Client: How does a nanobody grip a site rich in greasy side chains, where any polar group it buries needs a partner? The target is an ASCH domain-containing protein from Nitrososphaerota.

Target: MLKCLSLRQPYAELVVDGRKIIETRRWNTNFRGKFLIHASKAIDKQSATLLNIDCSKLTKGAVMGLAFLYDVKKYTSKEDFLADKDKHFSINFSAPKYGFLLKGAKKLNKPIPMLGQLGFFDVYHPTFIYC

Starting nanobody: QVQLQESGGGLVQAGGSLRVSCAASGRTSGIAAYAWFRQAPGKEREFLAAMLFDLLTYYGDSVRGRFTISRDYAKNSVDLQLDGLRPEDTAVYYCAAQRGSSSGSRGGGLVYWGQGTQVTVSS

This is the structural model for those sequences.
Amino acid sequence: MLKCLSLRQPYAELVVDGRKIIETRRWNTNFRGKFLIHASKAIDKQSATLLNIDCSKLTKGAVMGLAFLYDVKKYTSKEDFLADKDKHFSINFSAPKYGFLLKGAKKLNKPIPMLGQLGFFDVYHPTFIYC
Amino acid sequence: QVQLQESGGGLVQAGGSLRVSCAASGRTSGIAAYAWFRQAPGKEREFLAAMLFDLLTYYGDSVRGRFTISRDYAKNSVDLQLDGLRPEDTAVYYCAAQRGSSSGSRGGGLVYWGQGTQVTVSS
Repeated sequence: MLKCLSLRQPYAELVVDGRKIIETRRWNTNFRGKFLIHASKAIDKQSATLLNIDCSKLTKGAVMGLAFLYDVKKYTSKEDFLADKDKHFSINFSAPKYGFLLKGAKKLNKPIPMLGQLGFFDVYHPTFIYC
Repeated sequence: QVQLQESGGGLVQAGGSLRVSCAASGRTSGIAAYAWFRQAPGKEREFLAAMLFDLLTYYGDSVRGRFTISRDYAKNSVDLQLDGLRPEDTAVYYCAAQRGSSSGSRGGGLVYWGQGTQVTVSS
């Protein structure tokens, strides 16, 4: 099974473009490896405005790429968090905050419509491969 | 709602090459995986290759290093390049497609099959 993580736009686009290399969450994970990037139907309007991104052209409600989670760091202060601002594209810090360190981002040529779920969720298991 | 049409089969000499193509039409936006299988008379269907989310590729042990799966976005096809062909590669080659699902281990959703294309490798 493939793991998937849902992100609001414009953050999903920034990840699959390789610009956002840290995904921030209020929760930790032991998961490491490849996972799919799902763009939720929700838009972070504050972030879109600050980044001057027109989200009307961005993918919503679909799997749009993949990345590789290789480590997780814990941010213990606002100073530590803002030192990575160019990597996570966020201005809001509230403890606890974890940074999921990403590499190997790739964007699909054609998004695959799909409903998202909270946290890392399981998507498509290629069961016909094991027949 | 999804139609798959294989093409590119035929007769080829041992050591030769062919490219088989799987053209997908209909409601293809939800397809998360494409795969190639083959079946020779009297044998079970054999997995050859798969491409998941247009990015992740997998190969069966018997064909690793000889066959290459690829995506042709201009033709909206999933192709299998067959190199170093041997008489034992003679079979009907089938394309399959599966819809994506966020239901975990319930499988990927509905599977669609093509009609197949005959590949015959002569000595």

Consultant: It has to match both shape and chemistry. Numbering is sequential along each chain, with no antibody scheme. At the start, the binder's F53, L55 and L56 in CDR2 cover a hydrophobic patch that includes the target's L2, L36, V63 and L66, while CDR3 lies against the target's F121 and Y124. All structures and binding verdicts here come from computation, not measurement.

Client: What does S101→Q in CDR3 do?

Consultant: It is predicted to bind better and becomes the running best. The backbone hydrogen bond to the target's Y124 persists, and the binder's S103 gains one to the target's Q117. Glutamine adds no contact itself, so the benefit may be indirect.

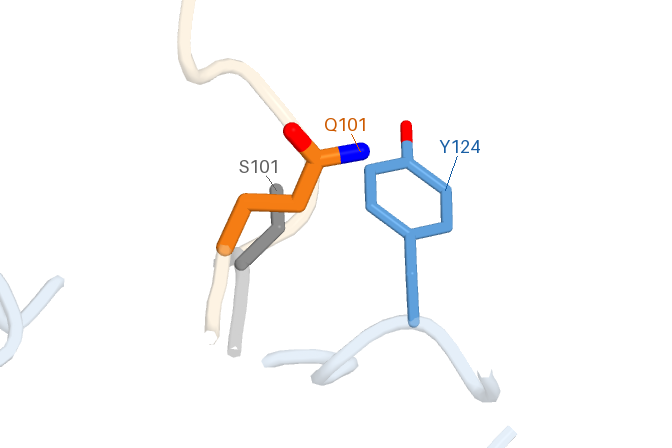
S101→Q beside the target's Y124, with the old side chain gray, the new one orange and target residues blue. The close-ups each come from a single predicted structure, whose polar contacts are dashed; the text follows the consensus of the predictions, so the two can differ.

Client: And S102→N, next door?

Consultant: Predicted affinity falls. Asparagine keeps serine's contacts with the target's Q117 and F121 and adds a hydrogen bond to the L115 backbone, but the binder's S103 loses its bond to Q117. The larger polar group may unsettle the loop.

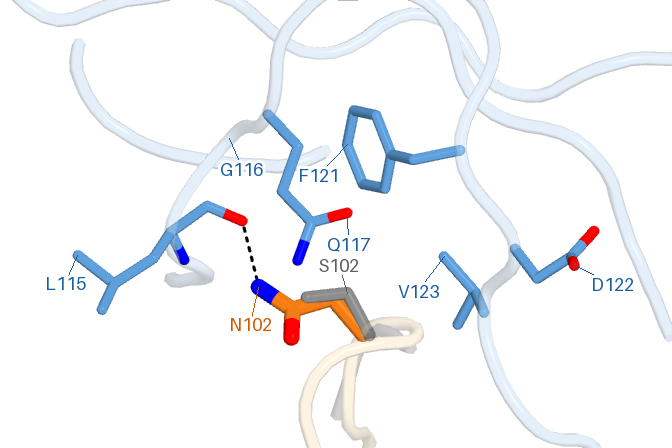
S102→N near the target's L115, Q117 and F121.

Client: Suppose S102→N comes with L52→Y in CDR2?

Consultant: The pair is computed to be unfavorable. Tyrosine retains leucine's packing on the target's H125 and I129 and hydrogen-bonds to the P126 backbone. Asparagine bonds to the L115 backbone but lets go of Q117 and F121. Neither mutation is kept.

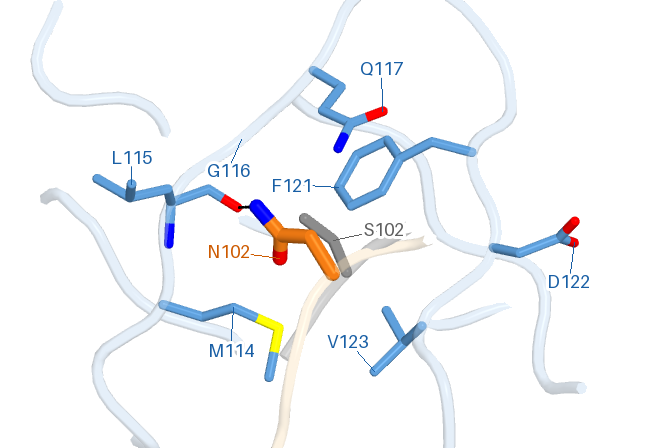
S102→N among the target's M114, L115, Q117 and F121.

Client: What about A35→R in CDR1 with Q101→P?

Consultant: That variant is expected to be a much weaker binder, with no reliable pose. A35 sat against the target's F128, an awkward place for a long, charged arginine. Proline lacks the backbone NH that may serve the bond to the target's Y124. Either could be responsible.

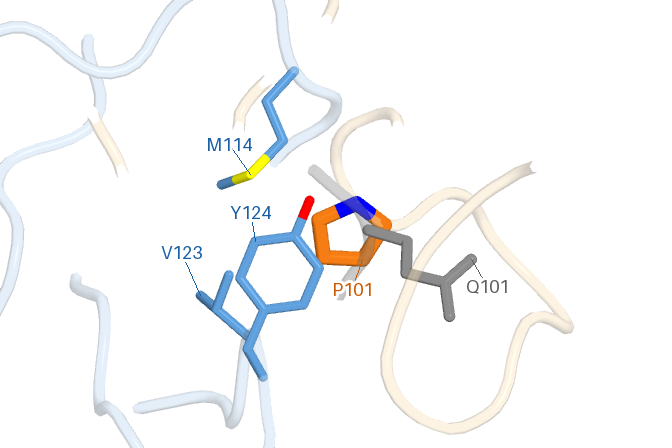
Q101→P by the target's M114, V123 and Y124.

Client: Y58→F in CDR2?

Consultant: It is predicted to bind worse, and its placement is uncertain. Tyrosine only grazed the target's L2, so the contacts don't explain why losing a hydroxyl matters.

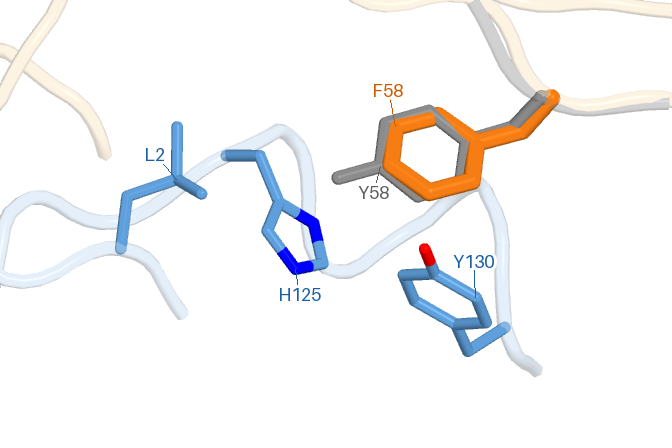
Y58→F near the target's L2, H125 and Y130.

Client: How does L52→I fare with G104→N in CDR3?

Consultant: Predicted affinity is about level, so the running best stays. Isoleucine keeps the target's I129 but loses H125 and P126, while asparagine rests on Q117, which glycine only brushed. Gains and losses may cancel.

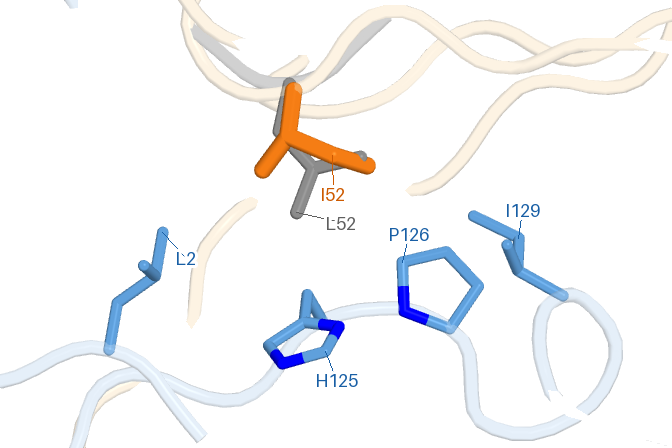
L52→I by the target's H125, P126 and I129.

Client: F53→I together with Q98→D in CDR3?

Consultant: Predicted affinity drops sharply, and no dependable pose emerges. F53 spanned the target's L2, L36, V63, I112 and V123, which a smaller side chain may cover poorly. Aspartate brings charge to where glutamine met the target's F128. The two effects can't be separated.

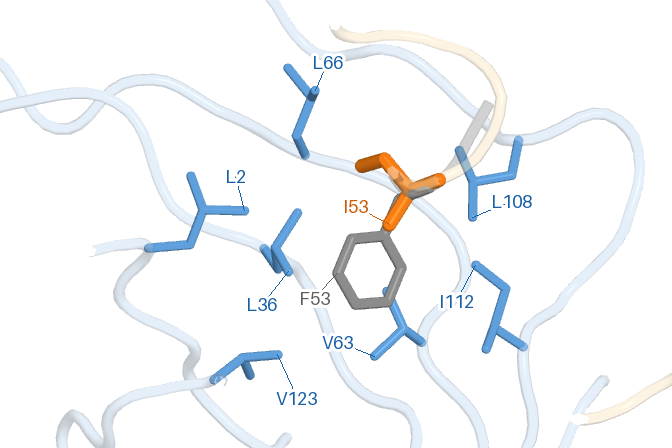
F53→I among the target's L2, L36, V63, I112 and V123.

Client: S29→F in CDR1?

Consultant: This is computed to be strongly unfavorable, leaving the binding mode unresolved. Serine lay against the target's P113, and a phenyl ring may not fit there.

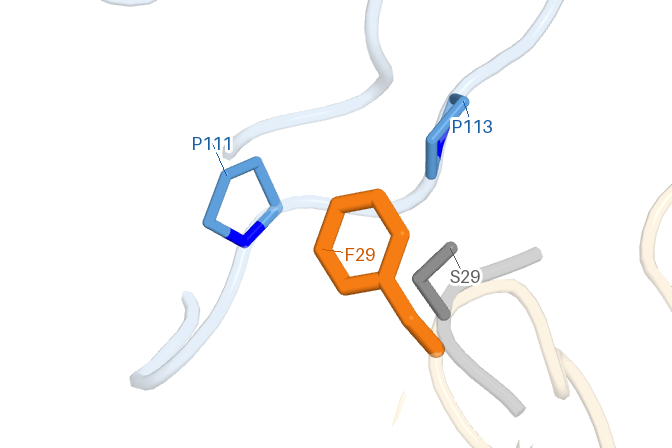
S29→F near the target's P111 and P113.

Client: And A50→F in CDR2?

Consultant: The variant is predicted to bind far worse and finds no trustworthy pose. Alanine's methyl already touched the target's I129, so the ring probably crowds it.

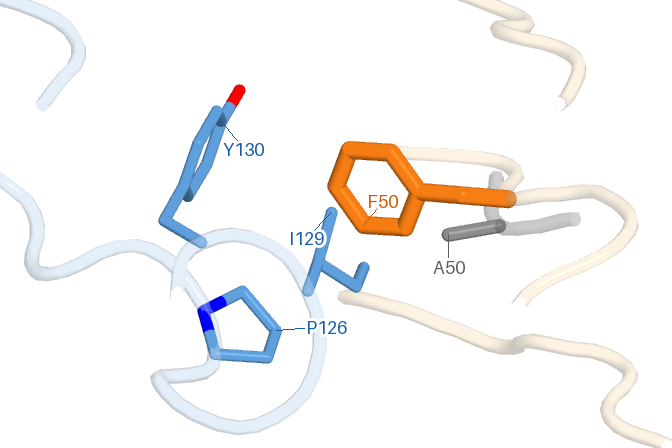
A50→F by the target's P126, I129 and Y130.

Client: What happens with G100→A and S102→P, both in CDR3?

Consultant: Predicted affinity rises, giving a new running best. Alanine packs against the target's M114, which glycine hardly reached. Proline gives up serine's hydrogen bond to Q117 and nestles against M114, Q117 and F121. S103's bond to Q117 goes too, while the binder's A32 meets the target's I112. Nonpolar packing and a stiffer loop may outweigh the lost bonds, though the credit belongs to the pair.

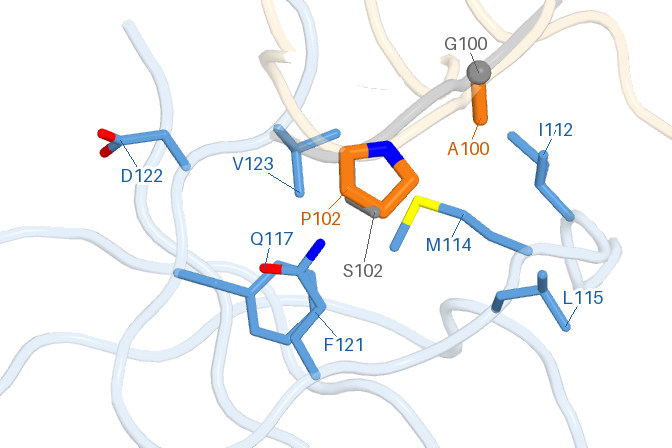
G100→A and S102→P around the target's M114, Q117 and F121.

Client: From there, I31→G in CDR1 with A100→V?

Consultant: Expect a much weaker binder, with no convincing pose. I31 scarcely touched the target's I112, but glycine could loosen CDR1. Branched valine might also be too large where alanine met the target's M114.

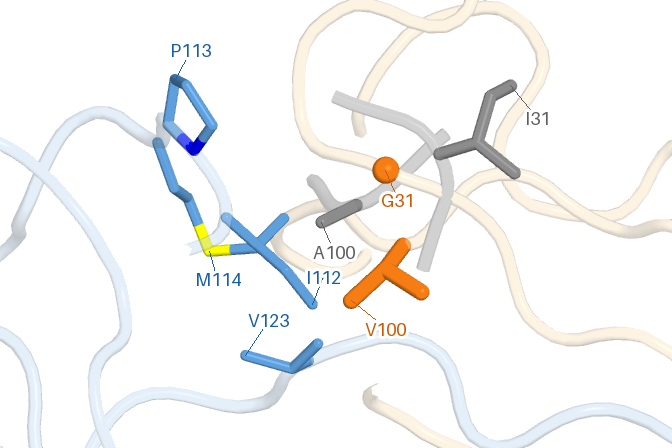
I31→G and A100→V near the target's I112 and M114.

Client: A33→P in CDR1 with L52→N?

Consultant: Together they are computed to be highly unfavorable, and the pose is doubtful. A33 contacted the target's F128, and L52 its P126. Proline may distort the backbone, or asparagine may suit that nonpolar surface poorly.

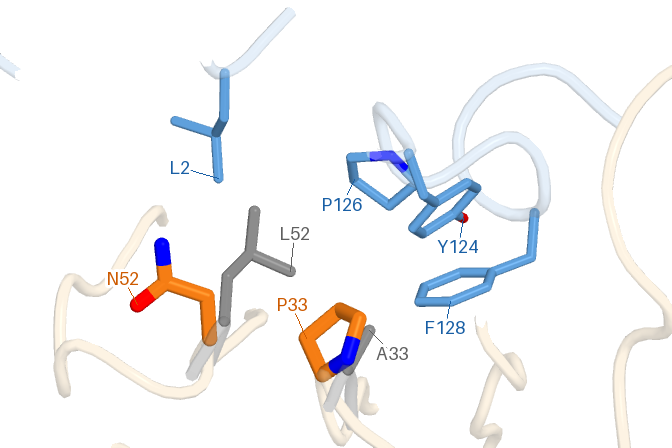
A33→P and L52→N near the target's P126 and F128, with the variant laid onto the earlier design's pose.

Client: A32→G in CDR1 with Q98→W?

Consultant: This variant is predicted to bind far better and takes over as the running best. Glutamine lay against the target's Y124 and F128, whereas tryptophan lies against Y124 and P126. Glycine retains only a light touch on I112. A broad indole plausibly suits those tyrosine and proline rings, but neither mutation is tested alone.

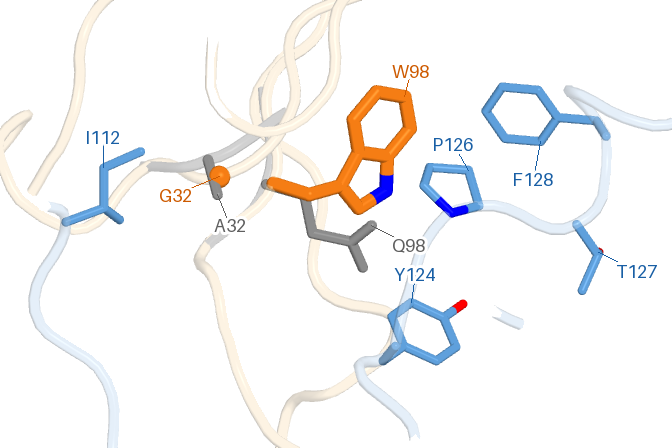
A32→G and Q98→W with the target's I112, Y124, P126 and F128.

Client: I31→F with L52→E?

Consultant: Predicted affinity falls steeply. Phenylalanine skims the target's I112, as isoleucine did. Glutamate keeps leucine's contact with H125 and adds a hydrogen bond to it, yet the binder's F53, A100 and P102 lose the target's V63, M114 and Q117, respectively. One new bond seems poor compensation for that loosening.

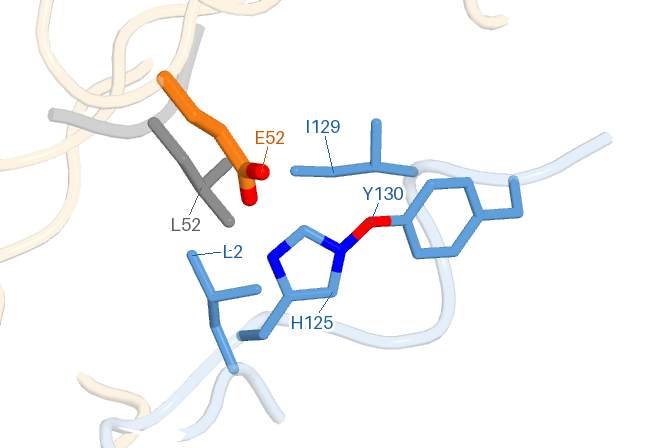
L52→E near the target's L2, H125 and I129.

Client: G30→V in CDR1 with S103→I in CDR3?

Consultant: The result is expected to be a weaker binder. Isoleucine preserves serine's backbone bond and packing with the target's D122, and reaches M1, V123 and Y124. However, valine still only brushes I112, and both it and the binder's S29 lose touch with the target's P113. A shift in CDR1 may cancel any gain.

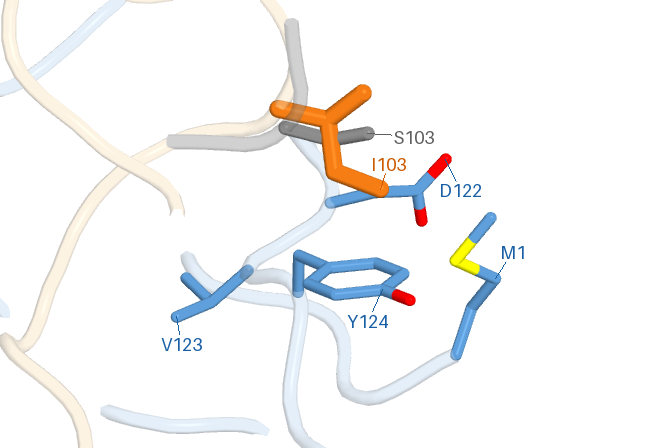
S103→I against the target's M1, D122, V123 and Y124.

Client: L56→F in CDR2?

Consultant: Predicted affinity is essentially unchanged, and leucine stays. The ring keeps the target's L2 and exchanges L66 for K34, apparently an even trade.

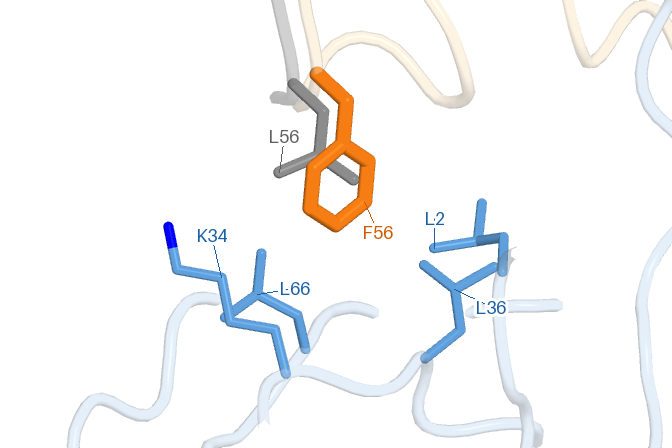
L56→F among the target's L2, K34 and L66.

Client: Which design comes out best overall?

Consultant: The one carrying A32→G, Q98→W, G100→A, S101→Q and S102→P. It is predicted to bind far better than the start, and its interface is modelled with confidence.

Final nanobody: QVQLQESGGGLVQAGGSLRVSCAASGRTSGIGAYAWFRQAPGKEREFLAAMLFDLLTYYGDSVRGRFTISRDYAKNSVDLQLDGLRPEDTAVYYCAAWRAQPSGSRGGGLVYWGQGTQVTVSS

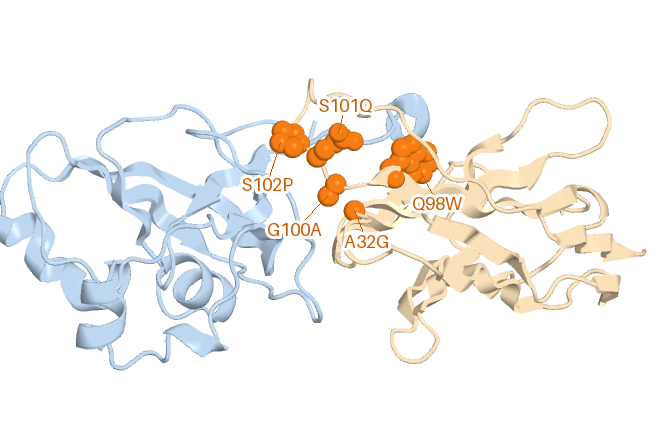
The final complex, with the target pale blue, the binder pale orange and side chains that differ from the start as orange spheres.

Client: So what does this target want from a binder?

Consultant: The predictions favor nonpolar packing around a backbone-bonded CDR3. Keep the binder's F53 on the hydrophobic patch, flanked by L55 and leucine or phenylalanine at 56, with F37 against the target's F128. In CDR3, they favor an aromatic W98 on the target's Y124 and P126, paired with G32, and compact A100 and P102 on its M114. The backbones of Q101 and S103 should stay bonded to the target's Y124 and D122.

They disfavor bulky rings at binder positions 29 and 50, asparagine at 102 and removing Y58's hydroxyl. Charge at 35, 52 or 98 also looks risky, though that evidence comes only from paired mutations. An extra hydrogen bond is no guarantee of better predicted binding when neighboring contacts loosen.